The site on the anti-sigma F factor from Eubacteriales posed a problem of mixed chemistry: a binder had to accommodate exposed aromatic and aliphatic side chains alongside acidic and basic ones, across both helix and loop. All structures and binding outcomes here were predicted by computer, and none was measured.

Target sequence: MTEKTMNHVKIEFSSLPENVSLARVLIASLVAQIDTTLNDLEEVKVAVSEAVSNSIIHGYQNKPDGMVKLEVFIKDGILDITIEDSGIGIENVEEAMTPMFSTIPERMGLGFAFMKSFMDSVSVNSSLDQGTKVSLRKKIISDSSCALMAK

Starting design, a 72-residue minibinder: PPSPRQRRRRARYAELLDLYGVDHARARRLERMLGQGPSDFIRRQLRETRRRMRVLARTLRRLAAEEAADQQ

Here is the predicted structure of the unmutated complex.
């Protein structure tokens, strides 16, 4: 009996643009099972949306025949999420993770900036032609007894 | 001198404000592109950009409120 395990879900879906919204709804449903703030819930939804969008747009080049794997662990107030694709991968992860806030519309780099801003940690495991695995972690239970307060 | 908590909050606020500015500029560009012709891809990108901006604005307001509370 695993008393401290709250939830574990694994899903796979095709690289269709519509499935960004599906992933957002799924993560919202899972996080809503625990006592969290609206602000934290919205931030997690954005981070997951950005990671899934990166797999569809960058990893699979907007082709619909790829698969995206979303795995979620919720335990002891910690949310662990992985998003994995088998797409073209990222040649230089360190460079891709560097914030580029200039007028240049770098779609992948901007997504990582949002993930880093909204999650407690972000890690990326990728190499060219080997796909990409993004791991996100956030503490989602406030020390406050009133979870409805924004802080 | 500001506490470690205050320093982290102020740094986070500045980072998020920069992201808001980037998304604001991006939204204006996407709006211009839609004015030049319909595109489902561009429309989706604009909706996602605006969603991020709303979440950023909410977080920025919360951090500002926390800073004001620490000043009392």
């Amino acid at each position: 009996m695993t008393e401290k395990t709250m939830n574990h879900v694994k899903i796979e879906f095709s690289s269709l643009p519509e499935n960004v919204s599906l992933a957002r709804v799924l993560i919202a449903s899972l996080v809503a099972q625990i006592d969290t703030t609206l602000n934290d819930l919205e931030e997690v939804k954005v981070a997951v949306s950005e990671a899934v969008s990166n797999s569809i747009i960058h990893g699979y080049q907007n082709k619909p025949d790829g698969m995206v794997k979303l795995e979620v662990f919720i335990k002891d107030g910690i949310l662990d999420i992985t998003i994995e694709d088998s797409g073209i991968g990222i040649e230089n992860v360190e460079e891709a993770m560097t914030p580029m806030f200039s007028t240049i519309p770098e779609r992948m780099g901007l997504g990582f900036a949002f993930m880093k801003s909204f999650m407690d940690s972000v890690s990326v495991n990728s190499s060219l032609d080997q796909g990409t695995k993004v791991s996100l972690r956030k503490k989602i239970i406030s020390d406050s007894s009133c979870a409805l307060m924004a802080k | 001198p500001p506490s470690p908590r205050q320093r982290r909050r102020r740094a986070r606020y500045a980072e998020l404000l920069d992201l808001y500015g980037v998304d604001h500029a991006r939204a204006r560009r996407l709006e211009r592109m839609l004015g030049q012709g319909p595109s489902d891809f561009i429309r989706r990108q604009l909706r996602e950009t605006r969603r991020r901006m709303r979440v950023l604005a909410r977080t920025l307001r919360r951090l500002a409120a926390e800073e004001a509370a620490d000043q009392q």

The binder's first helix lay against target F101, L110 and F114, while its second ran past target R24, E43, V46 and E50. Each step mutated the parent, meaning the best design up to that point.

Step 1 tested R12K/L19A/R51W. R12 had formed a salt bridge with target E43, L19 had packed against target F101, A113 and F114, and R51 had rested on the like-charged target R24. With these mutations in place, predicted binding was much worse. The pose shifted, K12 lost the bridge, and A19 retained only target F114, although W51 reached target K45 and V46. Removing hydrophobic bulk at position 19 was a plausible cause.

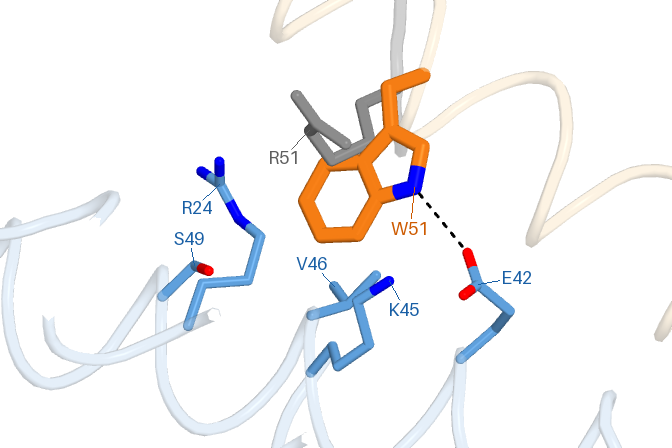
R51W beside target R24, E42, K45 and V46, with the old side chain gray, the new one orange and target residues blue. Each close-up shows one of several predicted models, with close polar atoms joined by dashes; the description keeps to bonds found in a majority of the models.

Step 2 introduced F41L/R58K, where F41 had contacted target I57 and R58 had grazed target N39 and E42. The variant was predicted to bind far less strongly. L41 only brushed target N62, and K58 had no stable partner. These peripheral changes did not readily explain so large a decline.

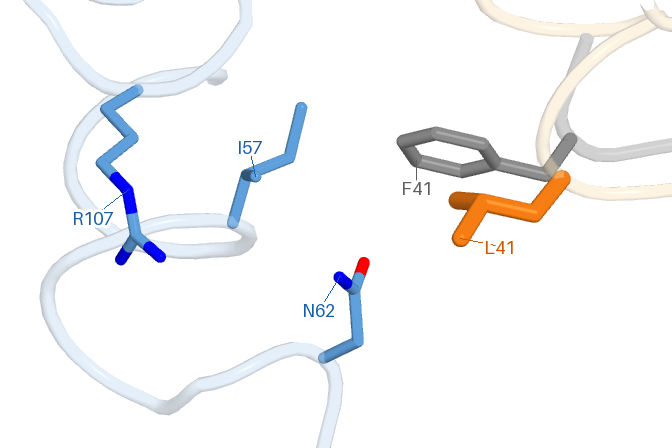
F41L with target I57, N62 and R107.

In step 3, R5A/R26K/R51D replaced arginines lying near positive target residues: K151, R107 and R24, respectively. The variant was expected to bind far less tightly than the parent. No reliable pose emerged, so the cause was unclear, but easing charge repulsion in this way was evidently insufficient.

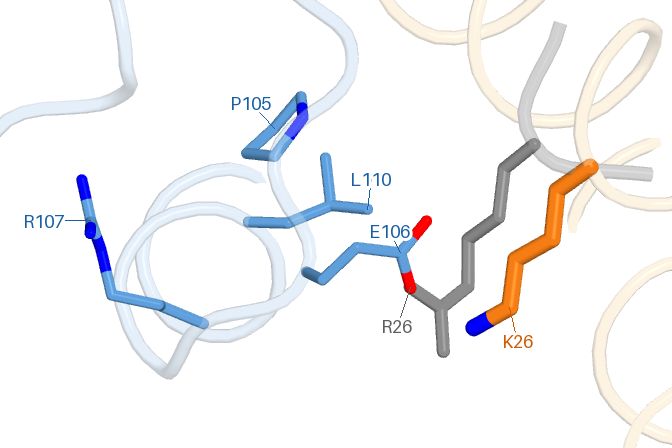
R26K near target P105, E106 and R107.

Step 4 combined R12I/L56Y. R12 had bonded to target E43 and the backbone of target S117, and L56 had lain against target F114 and F118. The predicted result was much weaker binding. The complex could not be modelled confidently; tyrosine may have been too large and polar for the space beside these phenylalanines.

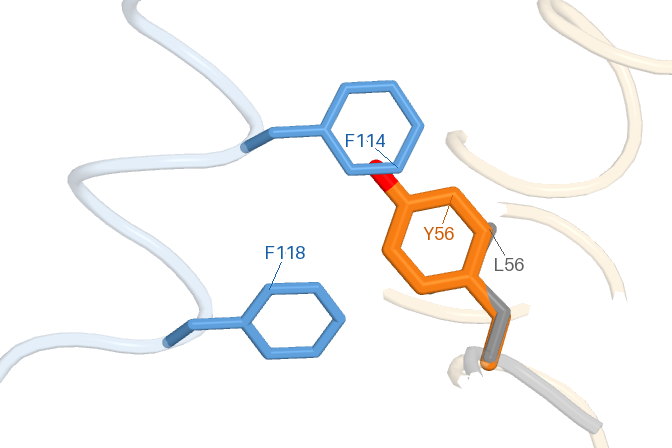
L56Y overlaid on the parent's pose, with target F114 and F118.

Step 5 made V22F/T59R. V22 had touched target F101 and L110, and T59 had hydrogen-bonded to target N39 and E43. With both changes, the modelled binder bound worse. R59 formed a salt bridge with target E43 while R12 lost its own, and F22 exchanged target F101 for M100. L19 also lost target F101, suggesting that the larger ring disturbed neighboring packing.

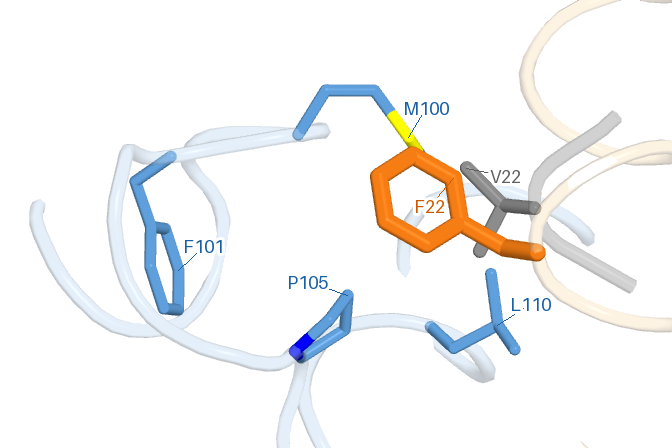
V22F among target M100, F101, P105 and L110.

Step 6 tested R29K/R52K/L56Y. R29 had skimmed target P105, R52 had lain across target V46 and F114 while pairing with target E50, and L56 had contacted target F114 and F118. The variant probably bound far less strongly, according to the prediction. Its placement was uncertain. Tyrosine was again suspect, and lysine may not have reproduced arginine's reach and flat packing surface.

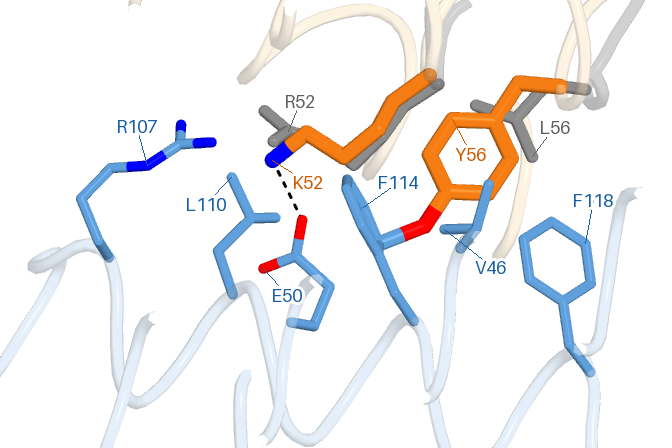
R52K and L56Y with target V46, E50, F114 and F118.

Step 7 introduced D18Q/R26W. D18 had lacked a steady partner, and R26 had sat near target R107. The variant was expected to bind more tightly than the parent. Q18 now packed against target F101, whereas W26 made no persistent contact. The added packing, relief of repulsion, or both could have been responsible, and both mutations were carried forward.

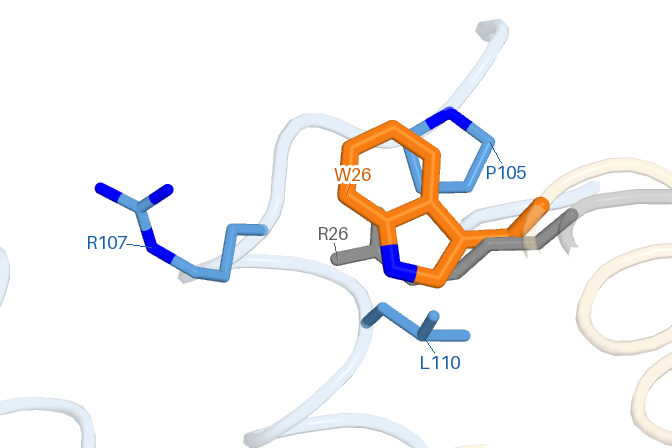
R26W near target P105, R107 and L110.

Step 8 made R12M/R51F/T59S. R12 had engaged target E43 and S117, R51 had abutted target R24, and T59 had hydrogen-bonded to target N39. These mutations produced tighter predicted binding. F51 packed against target R24, K45 and V46, S59 bonded to target N39 and E43, and M12 just reached target S117. A neutral ring plausibly suited the hydrocarbon stems of the basic target residues better than another positive charge did, although its contribution was not isolated. This variant became the parent.

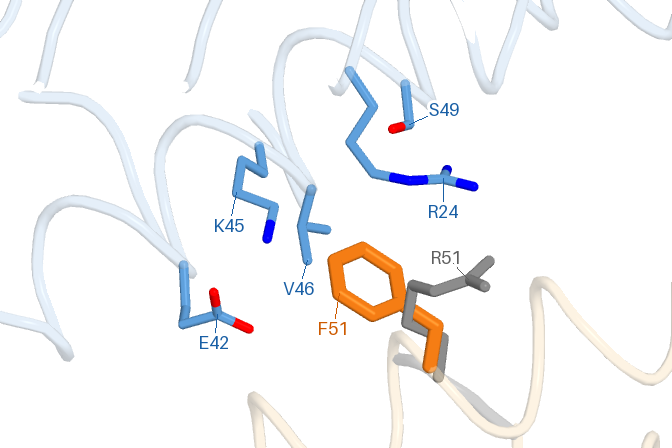
R51F against target R24, K45 and V46.

Step 9, Q18D/S59T, restored two starting residues. Q18 had contacted target F101, and S59 had bonded to target N39 and E43. With these reversions, computed binding was much worse. T59 kept the hydrogen bonds, but D18 left target F101 and binder E15 lost its bond to target S117. This pointed toward position 18, where a short, charged side chain would suit an aromatic neighbor poorly.

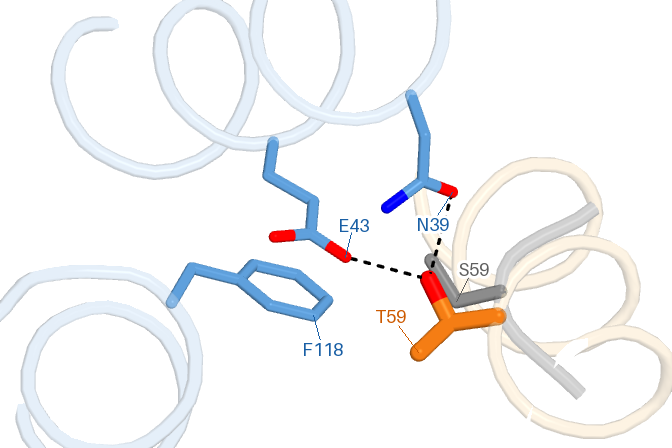
S59T with target N39, E43 and F118.

Step 10 tested E15S/E48D/V55I. E15 had bonded to target S117, E48 had paired with target R24, and V55 had nestled among target E42, E43, V46 and F118. The variant was predicted to bind far less strongly. No dependable pose was found; aspartate may have fallen short of the arginine, or isoleucine may have crowded its site.

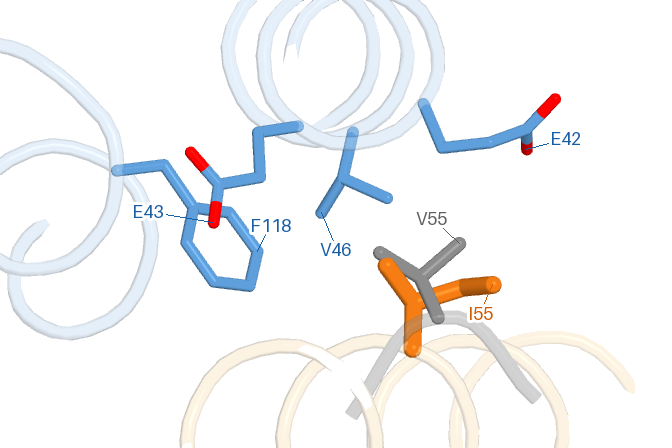
V55I among target E42, E43, V46 and F118.

In step 11, L16A/R44Q/V55I altered residues touching target F118, target P17 and the target patch around V46, respectively. The variant was expected to bind far less tightly than the parent. Its position was unresolved, and the recurrence of V55I suggested, without proving, that this site had little spare room.

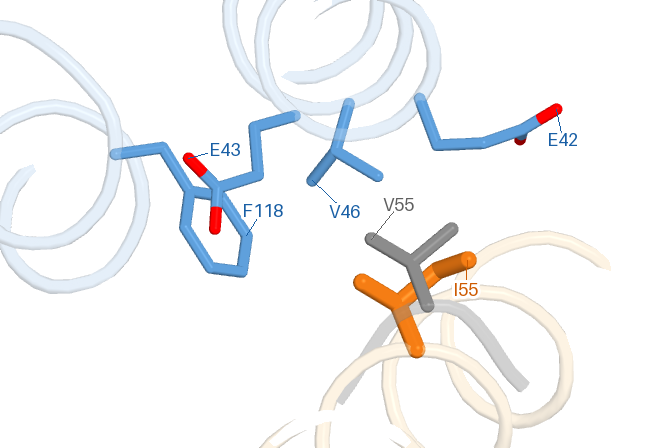
V55I with target E42, E43, V46 and F118.

Step 12 combined R52Y/L56A. Both original residues had contacted target F114, and R52 had also bridged to target E50. The computed outcome was much weaker binding. No convincing complex formed in the model, perhaps because tyrosine could not supply the salt bridge and alanine left the aromatic surface uncovered.

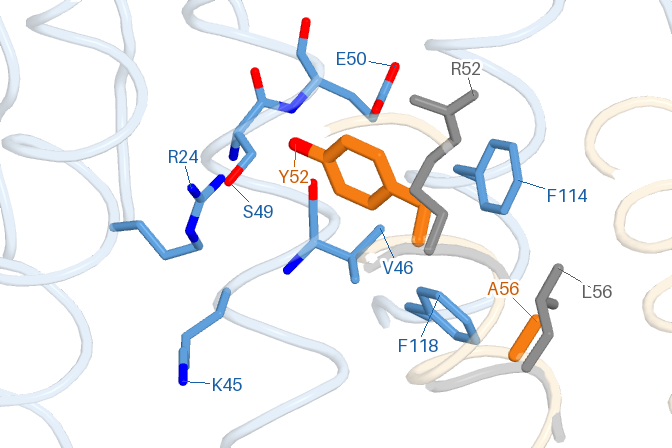
R52Y and L56A overlaid on the parent's pose, with target V46, E50, F114 and F118.

Step 13 made Q18I/F51Y/R52L. Q18 had touched target F101, F51 had covered target R24, K45 and V46, and R52 had paired with target E50. With these substitutions, predicted binding was far worse. The pose was unreliable, leaving loss of the charge at position 52 as one possible explanation.

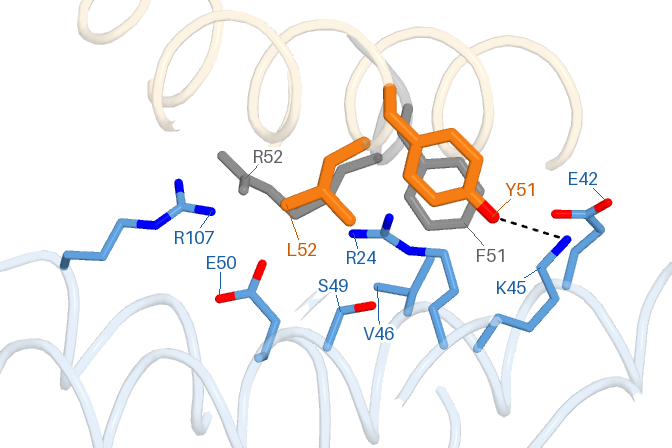
F51Y and R52L with target R24, K45, V46 and E50.

Step 14 tested L16F/V55I/L56V, at positions that had all contacted target F118. The modelled variant bound far less strongly. F16 kept that contact and added target S117, but I55 lost target E43 and F118, and V56 retained only target F114. The second helix appeared to depend on side-chain shape here, since hydrophobicity was preserved.

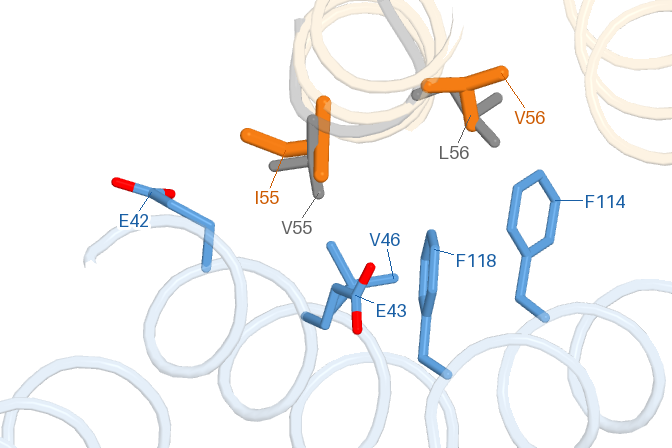
V55I and L56V with target E43, V46, F114 and F118.

Step 15 introduced R44I/F51L/R58E. R44 had rested on target P17, F51 on target R24, K45 and V46, and R58 on target L38. The variant was expected to bind far less tightly than the parent. It could not be placed with confidence. Leucine may have covered too little surface, and glutamate added negative charge near an acidic stretch of the target.

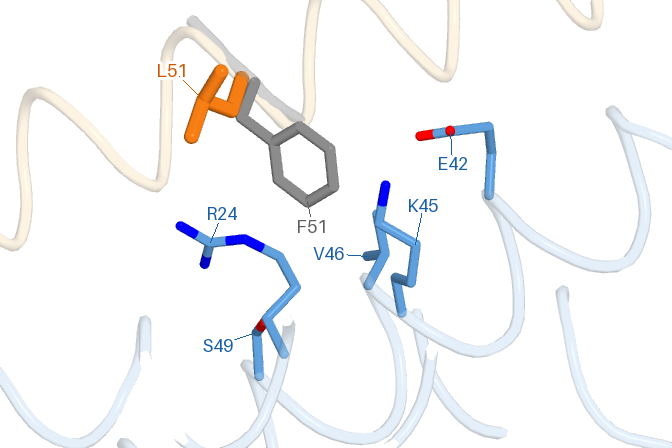
F51L with target R24, K45 and V46.

Step 16 made E15T/D23F/D40R. E15 had bonded to target S117, D23 had lain against target F114, and D40 had had no regular partner. The predicted result was tighter binding. F23 packed against target P105, L110 and F114, while T15 made only glancing contacts and R40 no lasting ones. Replacing a carboxylate with a ring on this nonpolar patch was the likeliest reason. All three mutations were retained.

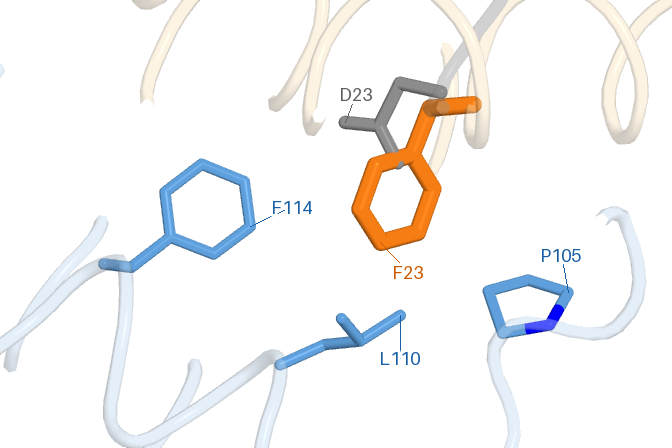
D23F against target P105, L110 and F114.

Step 17 tested L16F/L19R/V22S. L16 had contacted target F118, L19 target F101, L110, A113 and F114, and V22 target F101 and P105. With these changes, computed binding was much worse. No trustworthy pose remained, plausibly because charged and polar groups had entered a hydrophobic cluster.

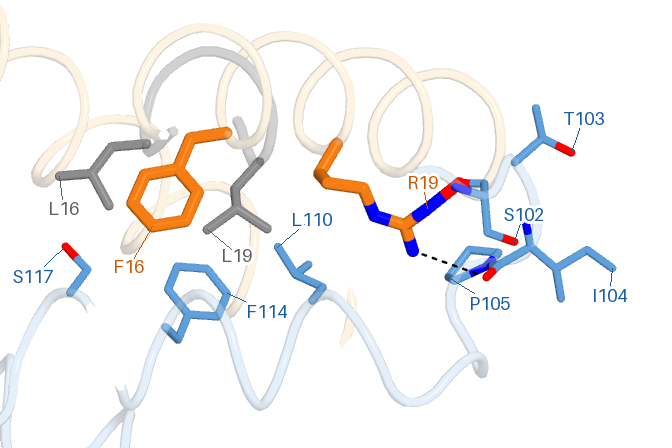
L19R and L16F with target P105, L110, F114 and S117.

Step 18 combined F23W/E48N/R58N. F23 had packed against target P105, L110 and F114, E48 had bridged to target R24, and R58 had touched target L38 and N39. The variant was predicted to bind less strongly. W23 lost target L110, N48 offered a hydrogen bond in place of the salt bridge, and N58 lost steady contact; any of these could have contributed.

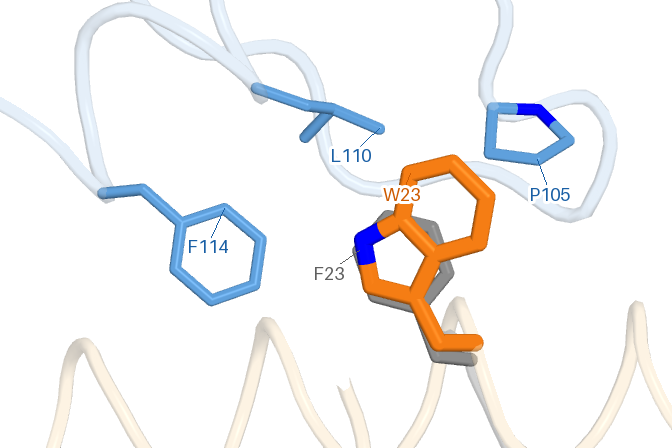
F23W with target P105, L110 and F114.

The best design came from step 16 and carried R12M/E15T/D18Q/D23F/R26W/D40R/R51F/T59S. It had a confidently modelled interface and was predicted to bind far better than the starting design.

Final sequence: PPSPRQRRRRAMYATLLQLYGVFHAWARRLERMLGQGPSRFIRRQLRETRFRMRVLARSLRRLAAEEAADQQ

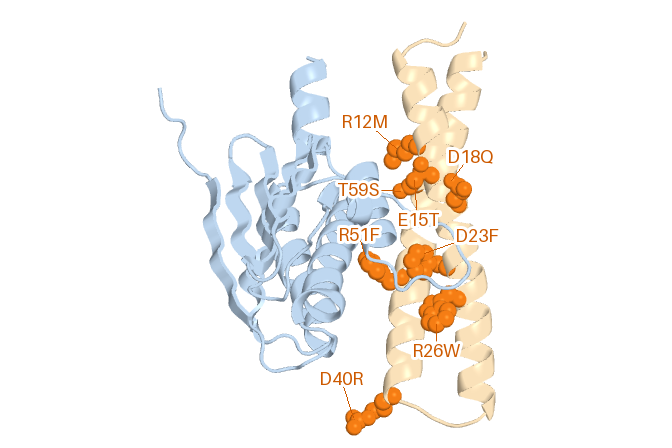
The final complex, with the target pale blue, the binder pale orange and side chains that differ from the start as orange spheres.

Overall, the predictions favored a hydrophobic first-helix face, with binder L19, V22 and F23 covering the target surface from F101 to F114. Neutral Q18 and W26 lay at its edge, and M12 and L16 met target F118. On the second helix, they favored phenylalanine at 51, valine at 55 and leucine at 56, supported by salt bridges from binder E48 to target R24 and binder R52 to target E50, with a small hydroxyl side chain at 59 near target E43. They disfavored shrinking or charging L19, placing aspartate at 18, reshaping V55 or L56, and replacing R52 or R58, although these changes were only ever tested in combination with others.